The target is the urease accessory protein UreE from a Gammaproteobacteria bacterium.

Target sequence: MEVFTRLVSASDVAQGRVPLTWERRQKPRQRVRLDSGEEVALLLPRGTTLSDGQRLASEAGRIIEVVAEPEPVSTVRSIDPTSLTRAAYHLGNRHTPVQLGEGWLRYREDHVLDAMIVGLGIGVVPEPEQVPFEPESGAYSHGHSHG

Starting binder sequence: SKELEKKIKKLRKAVDIIKESYEDDDDDEELEEDLELIYDIAKDLFKNMPGGIDLEEIRKKLNELVDEAKKKGKSIADALQEFLEYVLKLVKSQ

This is the structural model for those sequences.
Amino acid sequence: MEVFTRLVSASDVAQGRVPLTWERRQKPRQRVRLDSGEEVALLLPRGTTLSDGQRLASEAGRIIEVVAEPEPVSTVRSIDPTSLTRAAYHLGNRHTPVQLGEGWLRYREDHVLDAMIVGLGIGVVPEPEQVPFEPESGAYSHGHSHG
Amino acid sequence: SKELEKKIKKLRKAVDIIKESYEDDDDDEELEEDLELIYDIAKDLFKNMPGGIDLEEIRKKLNELVDEAKKKGKSIADALQEFLEYVLKLVKSQ
């Protein structure tokens, strides 16, 4: 099982891809499966997180690319910026990782959060999507993880 | 043999990387995943050794050293180093 231990420049040519959901990209040490079906290990320092497009190198000099795997999310769309601001405020109040976009926001699919959003009475309904999830970093979980 | 020394070097590097996370404060929530990863690497390296290696004993020893370190107030990094030395003695005696 090949072991990948280094972050390397985005300019390096990748020789394989590892699709990972957002939660898995928070885990620097894990066994993963490349899109080829090959199993490899990631062994990166404590606290390393992996962004979409990050290149990793093994000791043998092999380069692989992390790809944000499409995953279940709830998307809230509105032409009213105040509605999105209110939704984002209440999601943030619950320490929810949220991805922010122009005219929309996303969080990992959660029927309890969906019900909360509907209950705000702001005329928006969360819609399920299967897309890459890249929430805002650094705001929601400091030094804590649950196994 | 040269093949055995290469396998030893790979295991040592994996243990060294993982034990850095445990030299100060330990996070028990990630610890079980790290222990499983060390075991999976060791299993992959040594499963086909001539003379046979008891992979279940290797896994048991890893858990014992970690539990003992917790009881004695030793770091998890020290337990992982002791585990590495145990496996090295075991594979070299074959």
């Amino acid at each position: 099982m090949e072991v990948f231990t280094r972050l390397v420049s985005a300019s390096d040519v990748a020789q394989g891809r590892v699709p990972l959901t957002w939660e898995r990209r928070q885990k620097p040490r894990q066994r993963v499966r490349l899109d080829s079906g090959e199993e490899v290990a990631l062994l990166l320092p404590r606290g390393t997180t992996l962004s979409d497009g990050q290149r990793l190198a093994s000791e043998a000099g092999r380069i692989i690319e992390v790809v944000a795997e499409p995953e279940p999310v709830s998307t809230v769309r509105s032409i009213d910026p105040t509605s999105l601001t209110r939704a984002a405020y209440h999601l943030g109040n619950r320490h929810t990782p949220v991805q922010l976009g122009e005219g929309w926001l996303r969080y990992r699919e959660d029927h309890v959060l969906d019900a909360m959003i509907v209950g705000l009475g702001i005329g928006v309904v969360p819609e399920p999507e299967q897309v890459p999830f890249e929430p805002e970093s650094g705001a929601y979980s400091h030094g804590h993880s649950h196994g | 043999s040269k093949e055995l020394e290469k396998k030893i070097k790979k295991l040592r590097k994996a243990v060294d990387i993982i034990k850095e996370s445990y030299e100060d404060d330990d996070d028990d929530e990630e610890l079980e995943e790290d222990l499983e990863l060390i075991y999976d690497i060791a299993k992959d390296l040594f499963k086909n050794m001539p003379g046979g290696i008891d992979l279940e004993e290797i896994r048991k020893k890893l858990n014992e050293l970690v539990d003992e370190a917790k009881k004695k107030g030793k770091s998890i990094a020290d337990a992982l180093q002791e585990f590495l030395e145990y496996v090295l003695k075991l594979v070299k005696s074959q």

All structures and binding effects described here are computed, and only experiments could confirm them.

What does Lys10→Glu/Ser21→Asp/Glu30→Phe do to the starting binder? Lys10, on the first helix, has no steady partner. Ser21, on the same helix, hydrogen-bonds to the target's Arg29 and the backbone of Arg46, while Glu30, on the second helix, forms a salt bridge with Arg29.

The mutant is predicted to bind better and becomes the reference, the design that later mutants build on and are compared with. In a shifted pose, Glu10 rests against the target's Glu2 and Val3, Asp21 bridges both arginines, and Phe30 lies against Arg46. The binder's Tyr22 and Asp34 also reach Arg46. Surrounding the arginines with carboxylates and an aromatic ring plausibly helps, though this mutant cannot divide the credit.

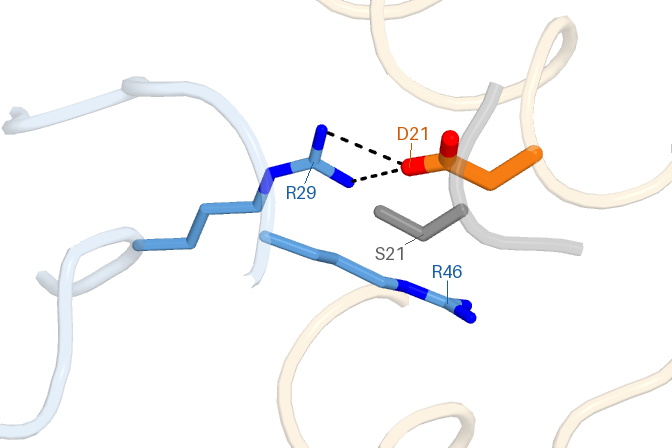
Ser21→Asp beside the target's Arg29 and Arg46, with the old side chain in gray, the new one in orange and target residues in blue. The close-ups each come from a single predicted structure, whose polar contacts are dashed; the text goes by what most predictions agree on, which may be fewer bonds.

How does Glu10→Leu/Asp40→Glu/Lys43→Ile compare? Glu10 touches the target's Glu2 and Val3. On the second helix, Asp40 forms a salt bridge with the target's Arg31, and Lys43 sits near that same positive charge.

Predicted affinity is lower, so the reference stands. Leu10 keeps only the Val3 contact, Glu40 preserves the bridge, and Ile43 finds no lasting partner. The binder's Leu37 also loses touch with the target's Gln30. Any of the three replacements could be responsible.

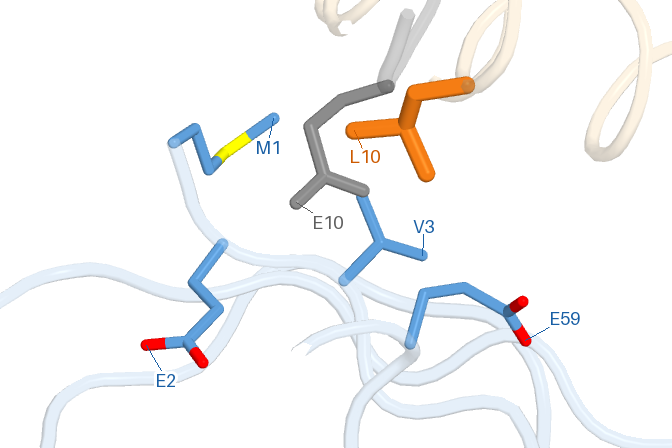
Glu10→Leu with the target's Met1, Glu2, Val3 and Glu59.

What about Glu10→Lys alone? This restores the starting residue where glutamate lies along the target's Glu2 and Val3.

The reversal is predicted to impair binding, and Glu10 stays. Lysine makes no steady contact, and the binder's Asp40 no longer nestles against the target's Arg31. Charge alone would favor lysine near Glu2, so glutamate's advantage probably lies in how it fits against the start of the target chain.

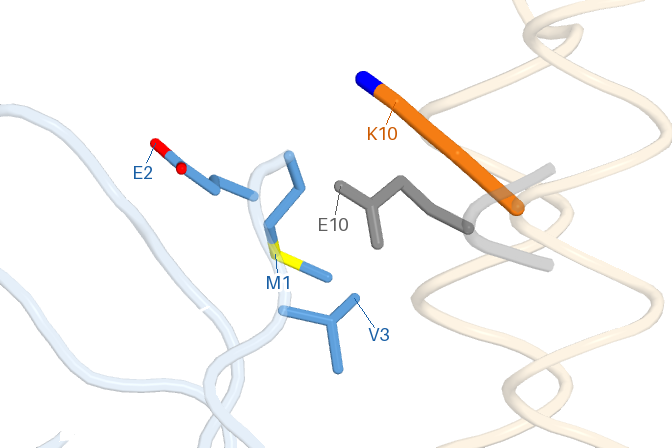
Glu10→Lys with the target's Met1, Glu2 and Val3.

What happens with Asp21→Trp? The aspartate forms salt bridges with the target's Arg29 and Arg46.

This mutant is predicted to bind far worse and is dropped. Tryptophan lies against both arginines and the target's Pro28, but has no charge to pair with them. The binder's Tyr22, Phe30 and Asp34 all lose their contacts with Arg46, suggesting that the large ring disrupts the whole cluster.

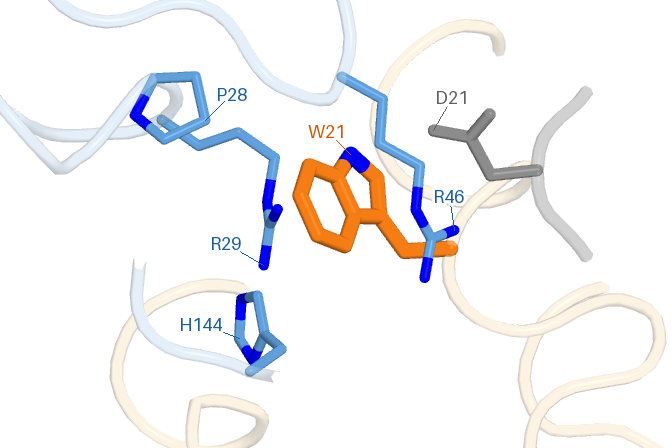
Asp21→Trp with the target's Pro28, Arg29, Arg46 and His144.

How does the second helix respond to Ile41→Tyr? The isoleucine rests on the target's Ala41, a small strand residue.

Predicted affinity is much lower, and isoleucine is kept. Tyrosine touches the target's Met1 as well as Ala41, but the binder's Glu10 comes away from Glu2 and Val3, and its Asp34 loses the bridge to Arg46. A bulky, rigid ring here may change how both helices sit.

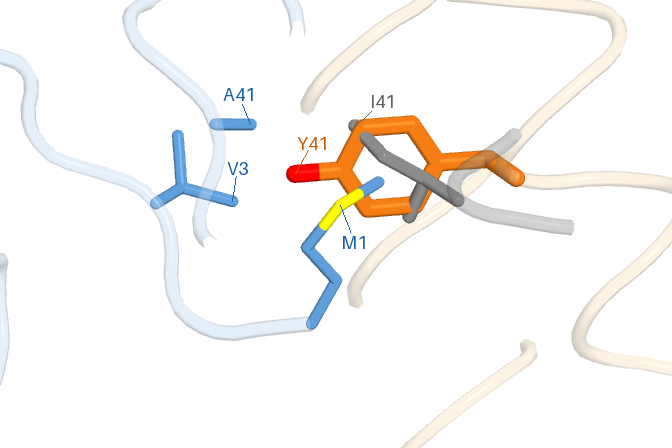
Ile41→Tyr with the target's Met1, Val3 and Ala41.

What does Lys43→Ala change? The binder's lysine holds a positive charge close to the target's Arg31.

The replacement is predicted to improve binding, and this mutant becomes the reference. Alanine makes no steady contact of its own, so the likely gain is relief from repulsion. Isoleucine removed the same charge earlier, but its two companion replacements may have masked any benefit.

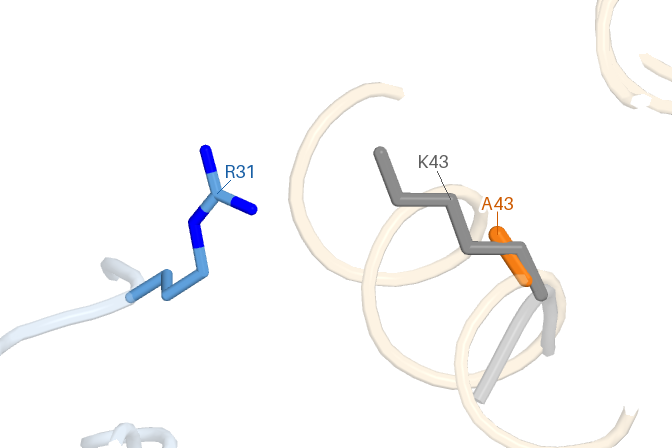
Lys43→Ala beside the target's Arg31.

Where does Asp34→Thr lead? From the second helix, Asp34 forms salt bridges with the target's Arg29 and Arg46.

Predicted affinity is about the same, and the reference keeps Asp34. Threonine sits against Arg29 and hydrogen-bonds to it. The binder's Tyr22 loses its bond to Arg46, but its Asp26 picks up a salt bridge there, which may compensate for the missing charge.

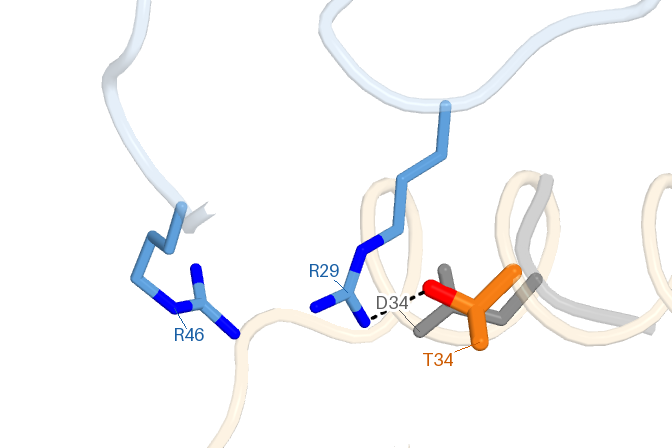
Asp34→Thr with the target's Arg29 and Arg46.

What is the effect of Glu10→Phe? The glutamate touches the target's Val3 and Glu2, despite sharing the latter's negative charge.

The mutant is predicted to bind much worse and is set aside. The ring covers Met1, Glu2 and Val3, while the binder's Asp40 and Ile41 lose their close fit against the target's Arg31 and Ala41. In this sequence, extra bulk on the first helix may unsettle the second.

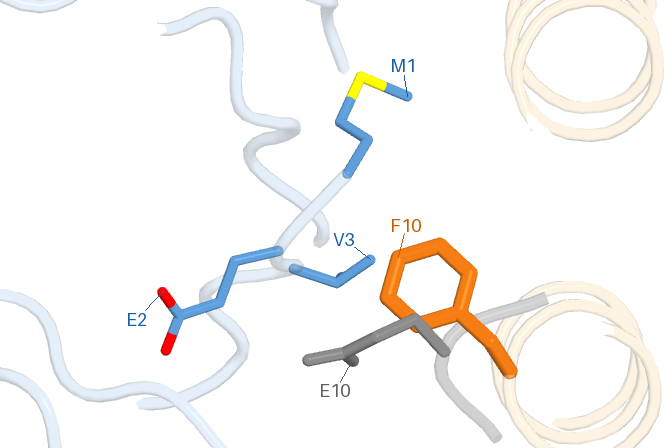
Glu10→Phe with the target's Met1, Glu2 and Val3.

How does Leu37→Val fare? This second-helix leucine lies across the target's strand residues Arg29, Gln30, Ala41 and Leu43.

Predicted binding is essentially unchanged, so Leu37 remains. The shorter valine keeps Arg29 and Gln30 but no longer reaches Ala41 or Leu43. Either those contacts add little, or their loss is offset as the binder's Glu10 moves away from the charge of the target's Glu2.

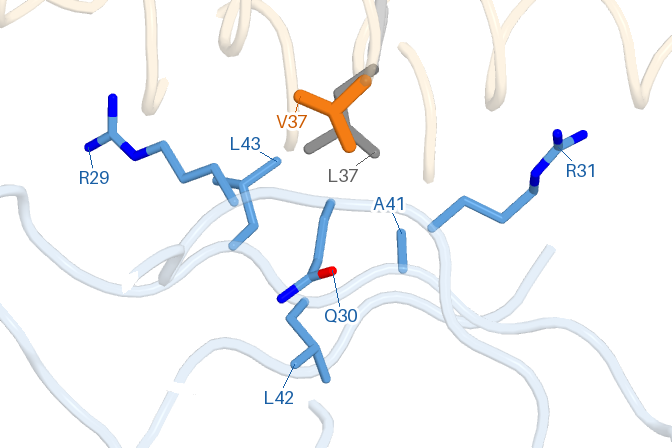
Leu37→Val with the target's Arg29, Gln30, Arg31, Ala41, Leu42 and Leu43.

And Ile41→Met? The binder's isoleucine has the target's Ala41 as its partner.

The mutant is predicted to bind about as well as the reference and is not adopted. Methionine trades Ala41 for the target's Met1 and Val3, and the binder's Ile17 slips off Thr5. A flexible hydrophobic chain can apparently adapt here in a way that tyrosine cannot.

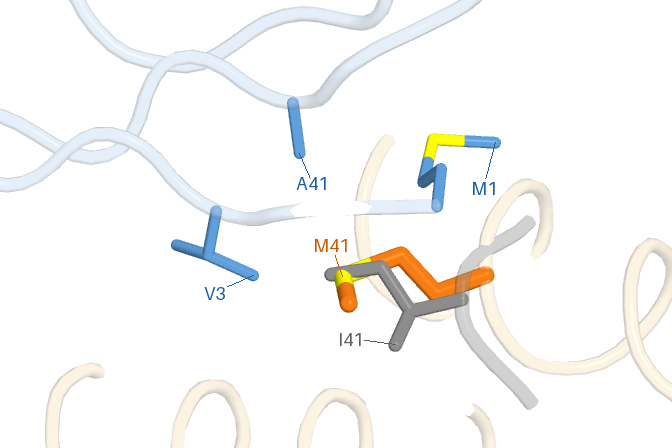
Ile41→Met with the target's Met1, Val3 and Ala41.

What follows from Lys13→His? On the first helix, Lys13 leans on the target's Thr5 and forms a salt bridge with Glu59.

Predicted affinity holds roughly level, and lysine stays. Histidine touches Glu59 without bridging to it, while the binder's Glu10 gains a hydrogen bond to the target's backbone at Val3. The salt bridge seems replaceable, perhaps because the new bond makes up for it.

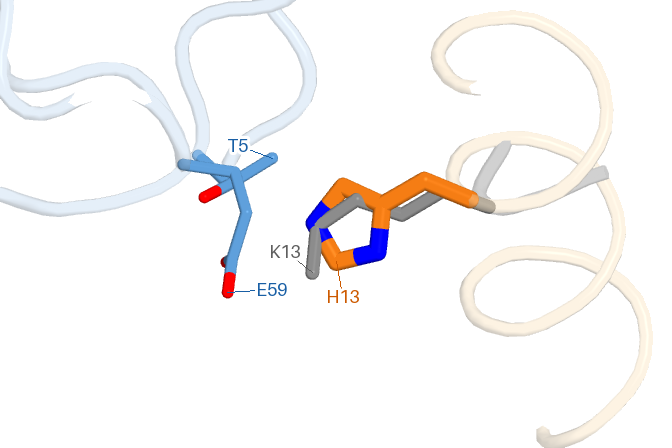
Lys13→His with the target's Thr5 and Glu59.

How do Glu10→Phe/Lys13→Ile/Asp16→Asn behave together? All lie on the first helix, where Glu10 meets the target's Glu2 and Val3, Lys13 meets Thr5 and Glu59, and Asp16 has no regular partner.

The combination is predicted to leave binding much as it was, and the reference is retained. Phe10 again covers Met1, Glu2 and Val3, Ile13 touches Glu59, and Asn16 stays free. This time the second helix keeps its contacts, and its Asp40 also reaches the target's Met1. The cost of Phe10 thus seems to depend on its neighbors, though which one offsets it is unresolved.

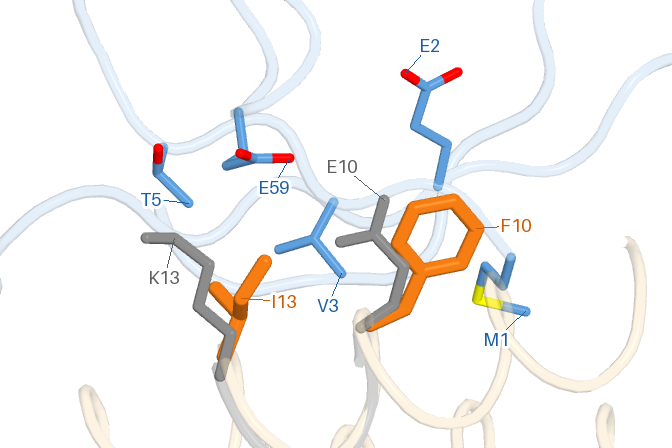
Glu10→Phe and Lys13→Ile with the target's Met1, Glu2, Val3, Thr5 and Glu59.

What comes of Leu37→Met? The leucine spans the target's Arg29, Gln30, Ala41 and Leu43.

This replacement is predicted to impair binding severely and is discarded. Methionine touches the same residues, so its own contacts do not explain the drop. Elsewhere, the binder's Lys13 loses its bridge to Glu59 and its Ile41 moves from Ala41 to Val3. Since valine is tolerated, methionine's length may be the problem.

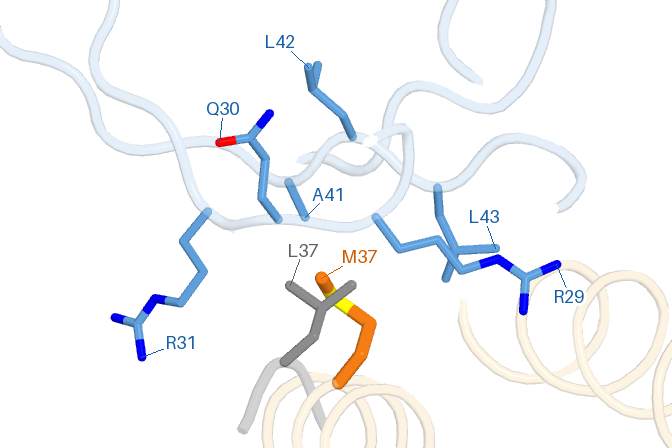
Leu37→Met with the target's Arg29, Gln30, Arg31, Ala41, Leu42 and Leu43.

What about Glu33→Asp/Leu37→Val/Glu56→Lys? Glu33, on the second helix, only grazes the target's Lys27. Leu37 covers its strand patch, and Glu56, on the third helix, makes no steady target contact.

Predicted affinity is similar, and none of these replacements is carried forward. Asp33 brushes Lys27 and Arg29, Val37 again keeps just Arg29 and Gln30, and Lys56 finds no partner. The target's Arg46 swaps its bridge from the binder's Asp34 to Asp25, another hint that nearby acids can stand in for one another.

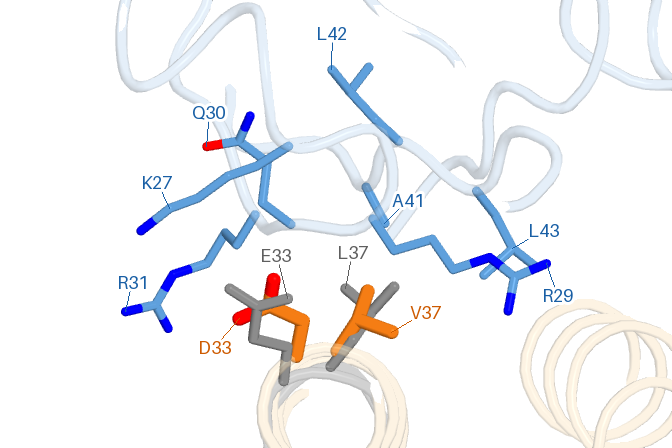
Leu37→Val and Glu33→Asp with the target's Lys27, Arg29, Gln30, Arg31, Ala41, Leu42 and Leu43.

What does Ala14→Ile do? This first-helix alanine makes only glancing contact with the target's Leu43.

Predicted affinity is far lower, so alanine is retained. Isoleucine presses against the target's Val3 and Leu43, but the binder's Glu10 loses both Glu2 and Val3. The branched side chain probably props the helix away from the surface.

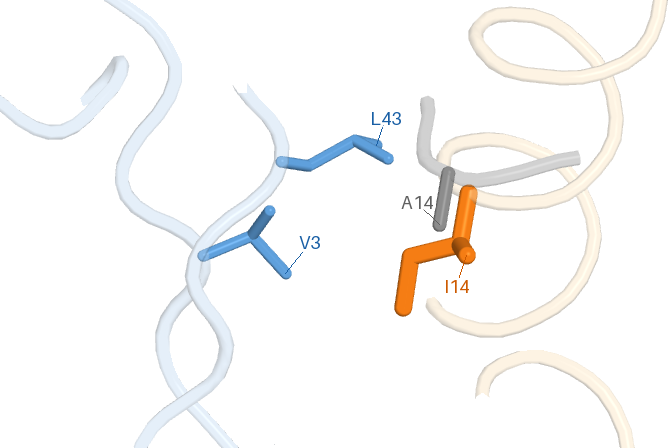
Ala14→Ile with the target's Val3 and Leu43.

How does Asp21→Ser compare? It puts the starting residue back in place of the aspartate that bridges the target's Arg29 and Arg46.

The mutant is predicted to bind worse, and Asp21 stays. Serine offers only a hydrogen bond to Arg29. Together with the tryptophan result, this suggests that a compact negative charge suits the spot between the arginines.

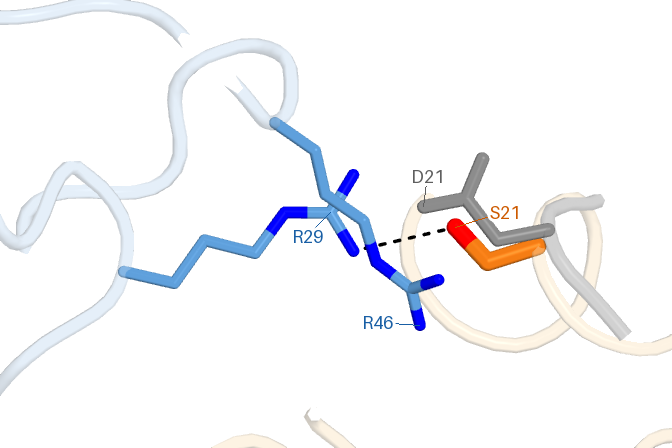
Asp21→Ser with the target's Arg29 and Arg46.

The best design overall carries Lys10→Glu/Ser21→Asp/Glu30→Phe/Lys43→Ala. It is predicted to bind far better than the starting binder, with a confidently modelled interface.

Final binder sequence: SKELEKKIKELRKAVDIIKEDYEDDDDDEFLEEDLELIYDIAADLFKNMPGGIDLEEIRKKLNELVDEAKKKGKSIADALQEFLEYVLKLVKSQ

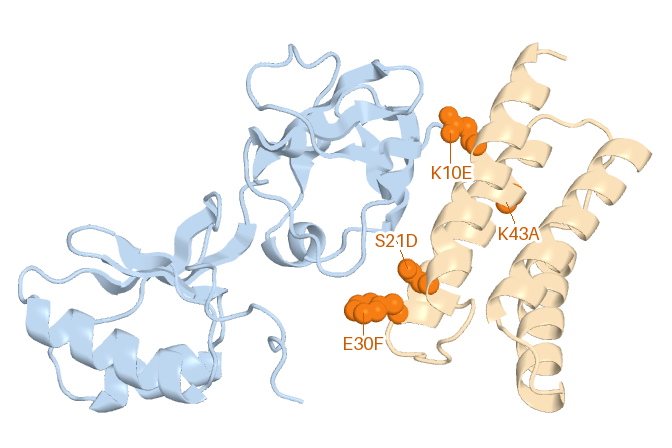
The whole final complex, with the target in pale blue, the binder in pale orange and side chains that differ from the start as orange spheres.

The predictions favor a binder that meets this target's arginines with acidic side chains. Asp21 is the clearest case, pairing with Arg29 and Arg46 alongside the more replaceable Asp34, while Tyr22 and Phe30 also engage Arg46. Near the target's Arg31, the binder does well with Asp40 and an uncharged alanine at position 43. At the start of the target chain, the binder's Glu10 is preferred to lysine, and its Asp44 hydrogen-bonds to the backbone of Met1.

Across the target's strands, the predictions favor modest hydrophobic side chains: Ile17 and Ile18 against Leu43, leucine or valine at binder position 37, isoleucine or methionine at 41, and a small alanine at 14. They disfavor lysine beside the target's Arg31 and extra bulk or length in the interface, as with Ile14, Trp21, Met37, Tyr41, or Phe10 on its own. These larger residues make contacts themselves, but cost the binder others elsewhere.